Side-chain replacements in a minibinder against an OmpH family protein

The target was an OmpH family outer membrane protein from Crocinitomicaceae.

Target sequence: MKKLMLILVMAVTTLGAAYGQSSMAHVNTQKVLDTMPSRKNAMTELENFERRAVKELQETQQKLQGDYTKLQQEKASMSPTAYKFEEERLMKKSQEFQTRQQELDEQIQILSQELNAPILKTVQDAVAKVSKTEKVDYVIDESSLLYSGGRDITMLVIKEVLRVEREAAAKATDPK

Starting binder sequence: MDVLMQFAVYANFSGMDPEEAARTAERLQEFAERVGDPEEIQREADRVMEYFRKPFIERLFSQ

Predicted starting complex, target first:
């Protein structure tokens, strides 16, 4: 009875030690992100916003420069009072341009955060799901490692994020 | 020629490094003086601004 009890304690201790070791893997987060259609679409949306914002600002600045040039050409035929009034009006429009530039900069920052948040959540959820299936306790981003010869779950995470992305795309085109 | 103004507005909005912006504007000005064709100058300015757009958008996502 004592020998059987000792064998069971040794077996339980050995199994506990084997399962008690932290199982670690790493993931190349950048590679995962680079495969995601939603990230590509988000980057395209930001690029299109930036193109529209820059075009608006360029057109406004061109008009302001043109209006200033016209005012200087007409100066000799204007009263000093009329000239000063028009100069002040153009100064106000220039201030409005500066304010608009700040507004567009704030808008692109907000848009970036809004588009990036669900992408990062999808990756985090996929890592968690793959980790549970693969019985991994800790996952480290490959960029944080000097050496990454251990367990790599990058391809499994890619598979899961692409599955989620396909399901989301199918739901968007058939909202039932 | 308004391509230098277009680039200055772009560089300011996109937060380009000031030295890189100055060098790029200088190269664009030299191109414009050499070529002289307004349509070709505009295409080159558009190409230059497009070249810098991707690094700017990538920085936005890095935050």

All structures and binding effects described here were computed, not measured.

The first trial combined D2Q and F61Y. Binder Asp2 only grazed target Gln62, while Phe61, on helix 3, lay against target Ala42, Met43, Leu46 and Asn116. Applied to the starting sequence, the pair was predicted to disfavor binding and was dropped. Gln2 remained peripheral, and Tyr61 exchanged Met43 for target Arg39. A hydroxyl may have suited this largely nonpolar patch poorly, though neither replacement was tested alone.

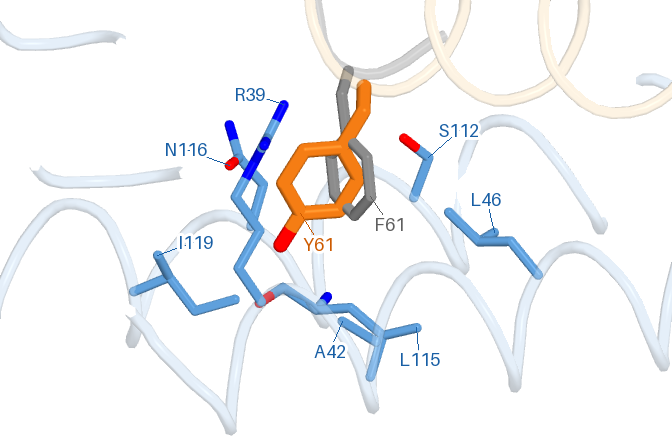
F61Y near target Arg39, Ala42, Leu46 and Asn116, with the old side chain gray, the new one orange and target residues blue. The close-ups each come from a single predicted structure, whose polar contacts are dashed; a bond that most other predictions lack is treated as absent in the text.

Next came F13N with E50D. On helix 1, binder Phe13 nestled among target Glu50, Ala53, Val54, Leu57, Leu104 and Asp105; on helix 3, the binder's own Glu50 formed a salt bridge with target Arg51. Versus the parent sequence, this variant was modeled as a far weaker binder. It could not be placed reliably, so I can only suspect that asparagine was too small and polar to stand in for the ring.

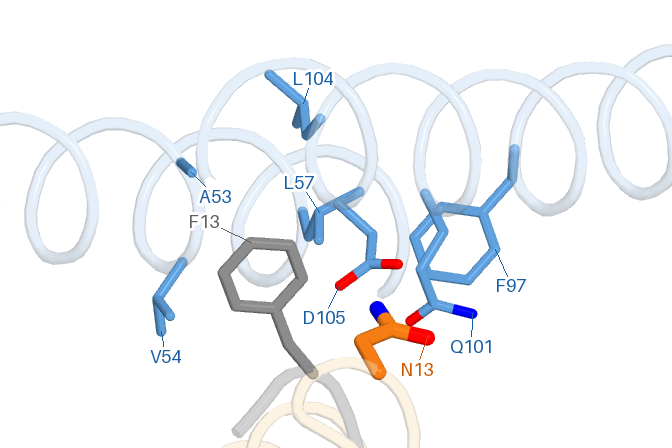
F13N overlaid on the parent pose, among target Ala53, Val54, Leu57 and Leu104.

G15K changed a loop glycine just beyond binder helix 1 that had no consistent partner on the target. With it introduced, predicted affinity rose, and the variant became the parent sequence. Lys15 formed a salt bridge with target Asp105, so the gain probably came from adding a complementary charge at the rim of the Phe13 site.

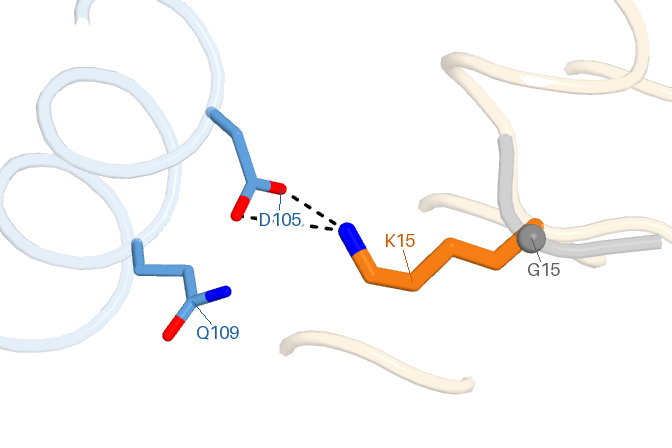
G15K beside target Asp105 and Gln109.

The fourth trial paired F56W with Q63H. Binder Phe56, on helix 3, rested on target Glu50 and Ile108, and the terminal Gln63 brushed target Gln109. The replacements compromised computed affinity and were not kept. Trp56 had the same partners, and His63 lightly touched target Asn116. Elsewhere, binder Phe13 lost target Glu50 and Ile108, and Phe61 lost a backbone hydrogen bond to Asn116. The larger indole may have nudged both phenylalanines out of position.

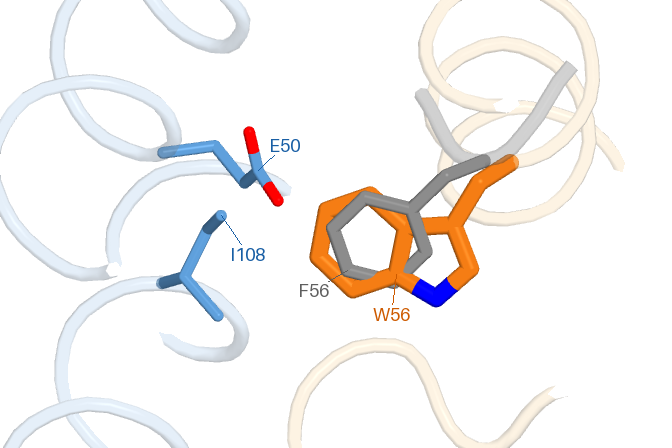
F56W with target Glu50 and Ile108.

E50K and E58M removed two acids from binder helix 3: Glu50, which paired with target Arg51, and Glu58, which leaned on target Met43. According to the prediction, the variant bound far worse than the parent sequence. No dependable binding geometry emerged. Repulsion between the new lysine and Arg51 was a plausible cause, but the methionine may have contributed.

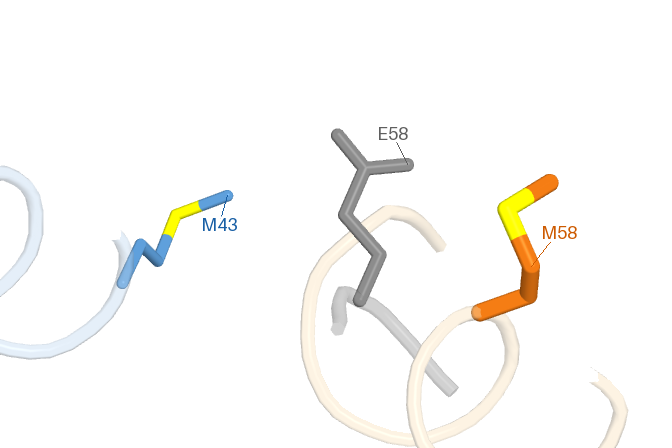
E58M next to target Met43.

F13H altered only the binder ring seated against target Ala53, Val54, Leu57, Leu104, Ile108 and the two neighboring acids. Applied to the parent sequence, it strongly disfavored binding in the model, leaving the binder without a well-defined placement. Here the loss belonged to position 13 alone. Histidine is aromatic too, which suggested that the site needed the hydrophobic bulk of a phenyl group and that a flat ring was not enough.

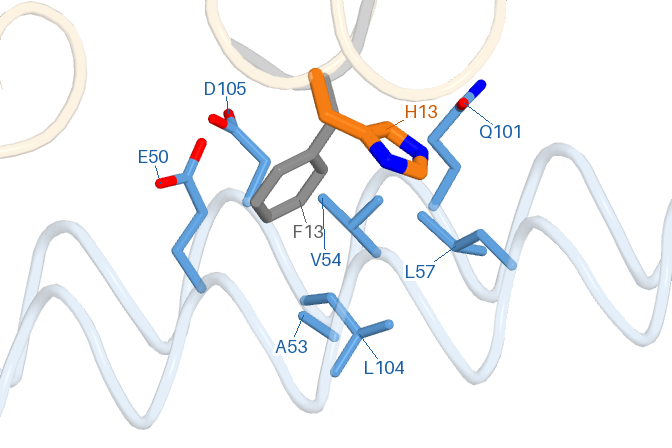
F13H superimposed on the parent pose, with target Ala53, Val54, Leu57 and Leu104.

In the seventh trial, N12R replaced a binder helix 1 asparagine that hydrogen-bonded to target Gln101. The variant was expected to bind about as well as the parent sequence, which stayed in place. Arg12 lay against Gln101 without the hydrogen bond, apparently trading one modest interaction for another.

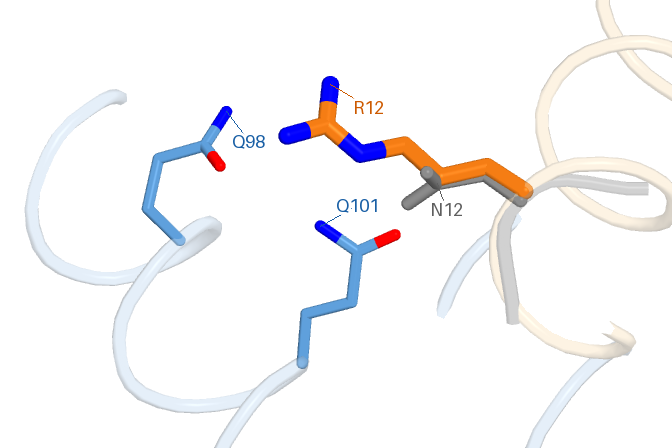
N12R near target Gln98 and Gln101.

F13Y and L60Q were then tried together. Binder Phe13 occupied the patch around target Val54 and Leu57, while Leu60, on helix 3, touched target Ile108 and made a backbone hydrogen bond to Ser112. With both introduced, modeled affinity fell sharply. The complex was too uncertain for contacts to be read. Each replacement brought a polar group toward nonpolar target surface, where shedding water is costly, and either could have been responsible.

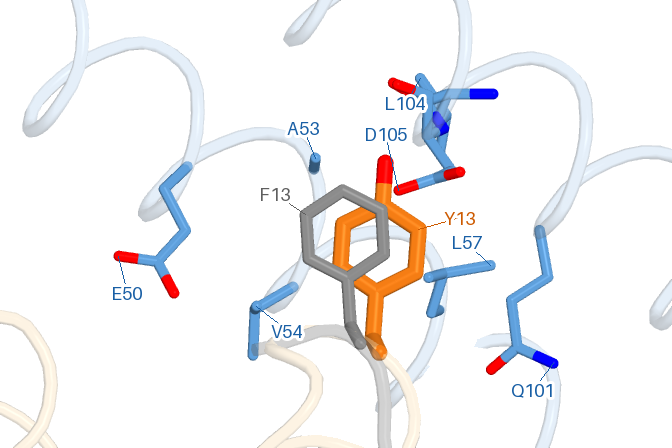
F13Y laid onto the parent pose, among target Ala53, Val54, Leu57 and Leu104.

Q6L changed a binder helix 1 glutamine that met target Gln58 through both packing and a backbone hydrogen bond. The replacement left predicted affinity essentially untouched and was not adopted. Leu6 preserved both interactions and also reached target Gln62. The bond evidently did not need the binder's side-chain amide, and the extra contact with a polar residue seemed to be worth little.

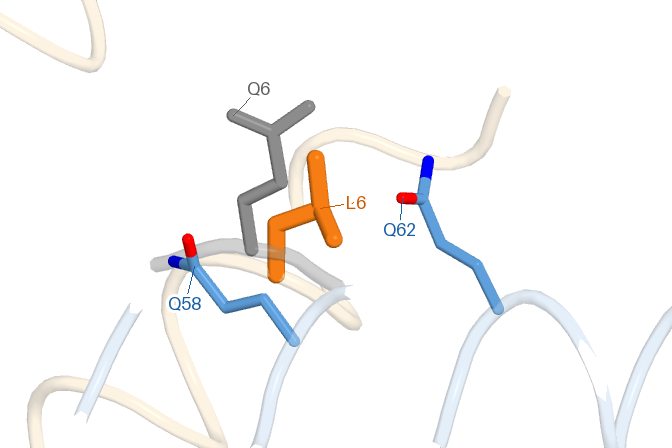
Q6L alongside target Gln58 and Gln62.

The tenth trial, Y10F with F56Y, removed a hydroxyl from binder helix 1 and added one to helix 3. Tyr10 had covered target Val54, and Phe56 had touched target Glu50 and Ile108. According to the prediction, the variant bound better than the parent sequence, and both replacements were carried forward with Lys15. Phe10 stayed on Val54, while Tyr56 kept only Glu50. Binder Met1, Ile57 and Phe61 picked up target Gln62, Glu50 and Ile119, respectively, and Phe13 lost Ile108. A plain phenyl may have suited the valine, and a phenol the acidic neighbor, but the two effects could not be separated.

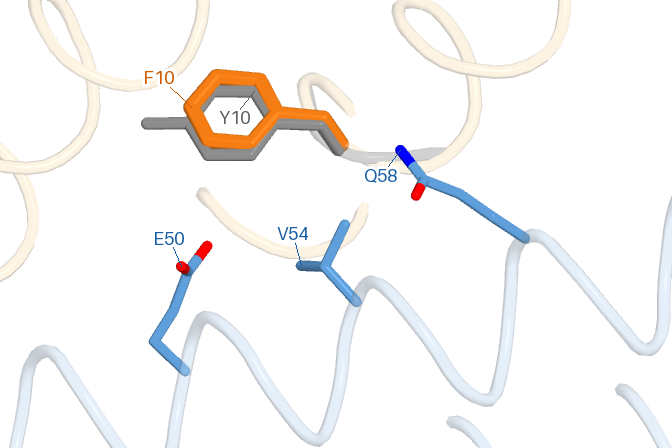
Y10F with target Glu50, Val54 and Gln58.

E50D was next combined with I57T, both on helix 3. Binder Glu50 bridged to target Arg51, and Ile57 sat against target Met43, Leu46, Glu47 and Glu50. Applied to the new parent sequence, the pair was computed to disfavor binding heavily. Asp50 kept the salt bridge, but Thr57 held only Leu46 and Glu47, and binder Met1, Val9 and Phe61 each lost a partner. Poorer hydrophobic packing at position 57 was a reasonable explanation, although both variants carrying Asp50 fared badly, so the shorter acid could not be cleared.

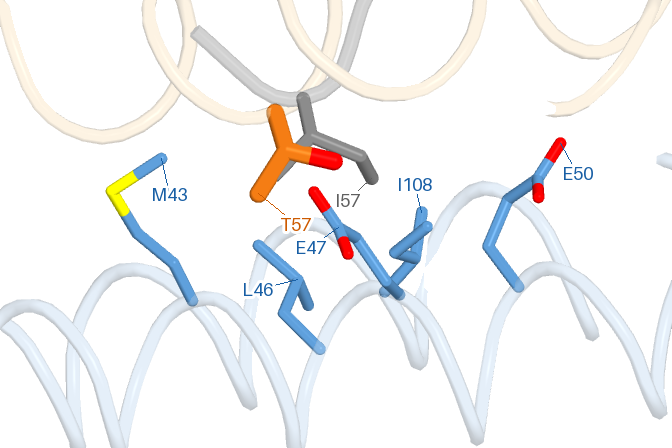
I57T among target Met43, Leu46, Glu47 and Glu50.

F10M and F13V replaced two rings on binder helix 1, Phe10 over target Val54 and Phe13 in the adjoining hydrophobic site. Versus the parent sequence, the variant was predicted to be much the weaker binder. Met10 still reached Val54, but Val13 touched only target Glu50 and Val54. Helix 3 contacts shifted too: binder Glu50 approached the like-charged target Glu47, and Phe61 lost its backbone hydrogen bond. Valine was probably too short to fill the site, in keeping with the other losses involving position 13.

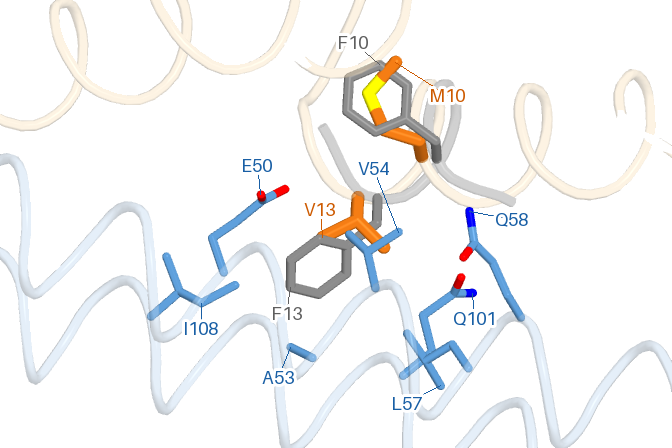
F13V and F10M with target Glu50, Ala53, Val54 and Leu57.

M1F changed the binder's first residue, which lay on target Gln62. With it introduced, computed affinity held about steady, and the parent sequence was retained. Phe1 found no lasting contact, while binder Ile57 and Phe61 let go of target Glu50 and Ile119, respectively. Those contacts, gained in the tenth trial, thus seemed to matter little.

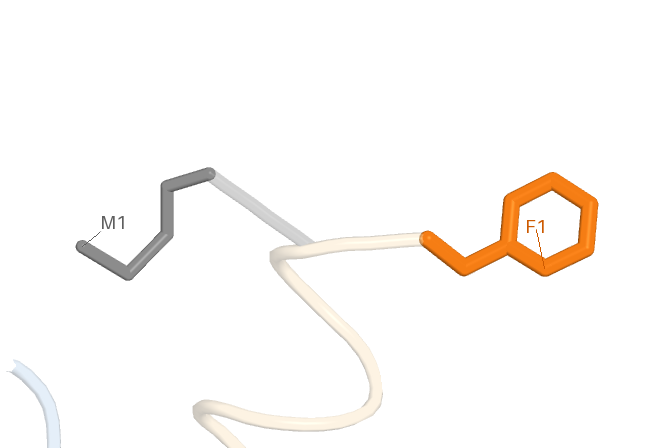
M1F, with the earlier binder laid onto the new pose and no target residue near enough to draw.

S14Y replaced a small serine on binder helix 1 that hydrogen-bonded to target Glu50. It severely compromised predicted affinity. Tyr14 still made the bond and added packing against Glu50, but neighboring Phe13 lost target Glu50 and Ala53 while gaining Ile108, and binder Glu50 came close to target Glu47. The bulky ring probably disturbed the seating of Phe13, at a cost its own contacts could not repay.

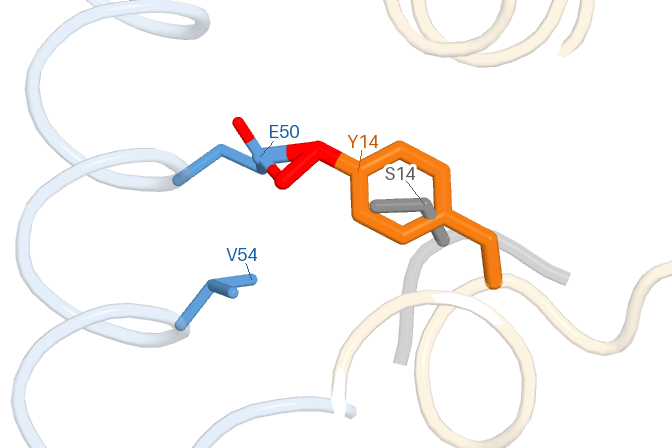
S14Y beside target Glu50 and Val54.

The fifteenth trial joined M5Y to I57V. Binder Met5, on helix 1, spanned target Gln61 and Gln65, and Ile57 contacted target Met43, Leu46, Glu47 and Glu50. According to the prediction, the variant bound much as the parent sequence did, and it was not taken forward. Tyr5 kept only Gln65, and Val57 lost only Glu50, which binder Phe10 now touched. Unlike the similarly sized threonine, valine retained Met43, hinting that nonpolar character mattered more here than length.

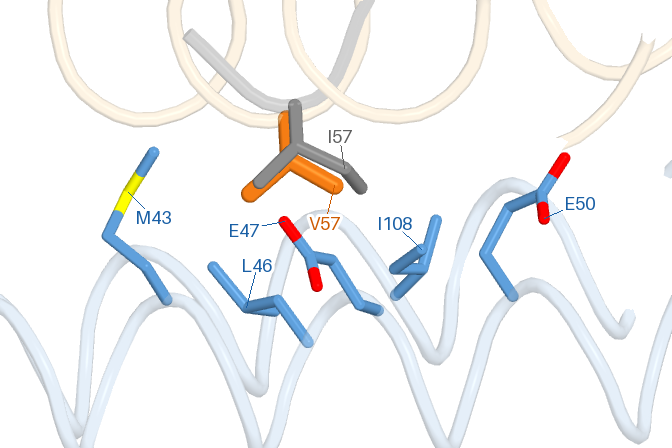
I57V with target Met43, Leu46, Glu47 and Glu50.

I57V was also tried with S14K, again shortening the binder isoleucine over target Met43 and Leu46 while replacing the serine bonded to target Glu50. Applied to the parent sequence, the pair disfavored modeled binding and was set aside. Lys14 made a salt bridge with target Glu50, and Val57 packed as before, but binder Phe13 lost that glutamate and Phe61 lost target Arg39 and Leu115. Since Val57 had been tolerated alongside Tyr5, suspicion fell on the lysine, which may have crowded Phe13 much as Tyr14 seemed to.

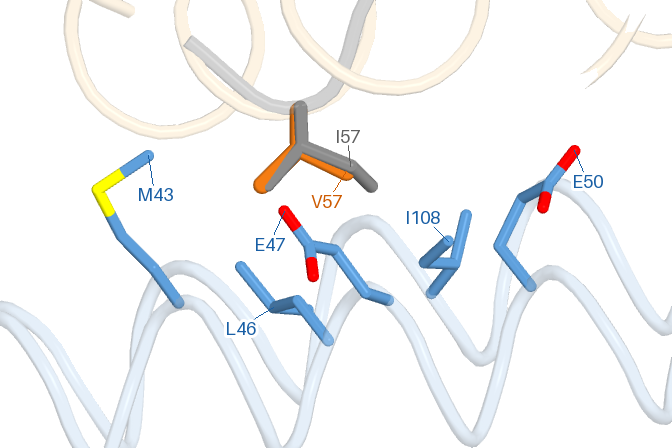
I57V in the variant with S14K, near target Met43, Leu46, Glu47 and Glu50.

The best design overall came from the tenth trial. It carried Y10F, G15K and F56Y, had a confidently modeled interface, and was predicted to bind far better than the starting binder.

Final binder sequence: MDVLMQFAVFANFSKMDPEEAARTAERLQEFAERVGDPEEIQREADRVMEYFRKPYIERLFSQ

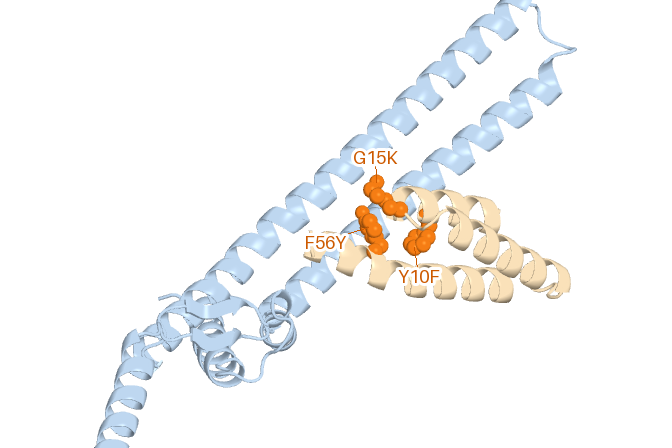
The whole final complex, with the target pale blue, the binder pale orange and the side chains changed from the start as orange spheres.

Taken together, the predictions favored hydrophobic anchors on two binder helices, edged with complementary charges. Helix 1 most clearly needed phenylalanine at position 13, against target Ala53, Val54, Leu57 and Leu104, followed by a small hydrogen-bonding residue at 14 and a loop lysine at 15 for target Asp105. Phe10 and Tyr56 were favored as a pair. On helix 3, where the evidence came only from double replacements, the models preferred nonpolar side chains at 57, 60 and 61, facing target Met43, Leu46 and Ile108, and glutamate at 50 opposite target Arg51. Binder Val9 and Arg53 also lined the interface but went untested, while positions 1, 5, 6 and 12 accepted the changes tried without benefit. The predictions argued against making the anchors more polar, shrinking Phe13, placing a positive charge at 50, or putting a large residue at 14, even one that made an attractive contact of its own.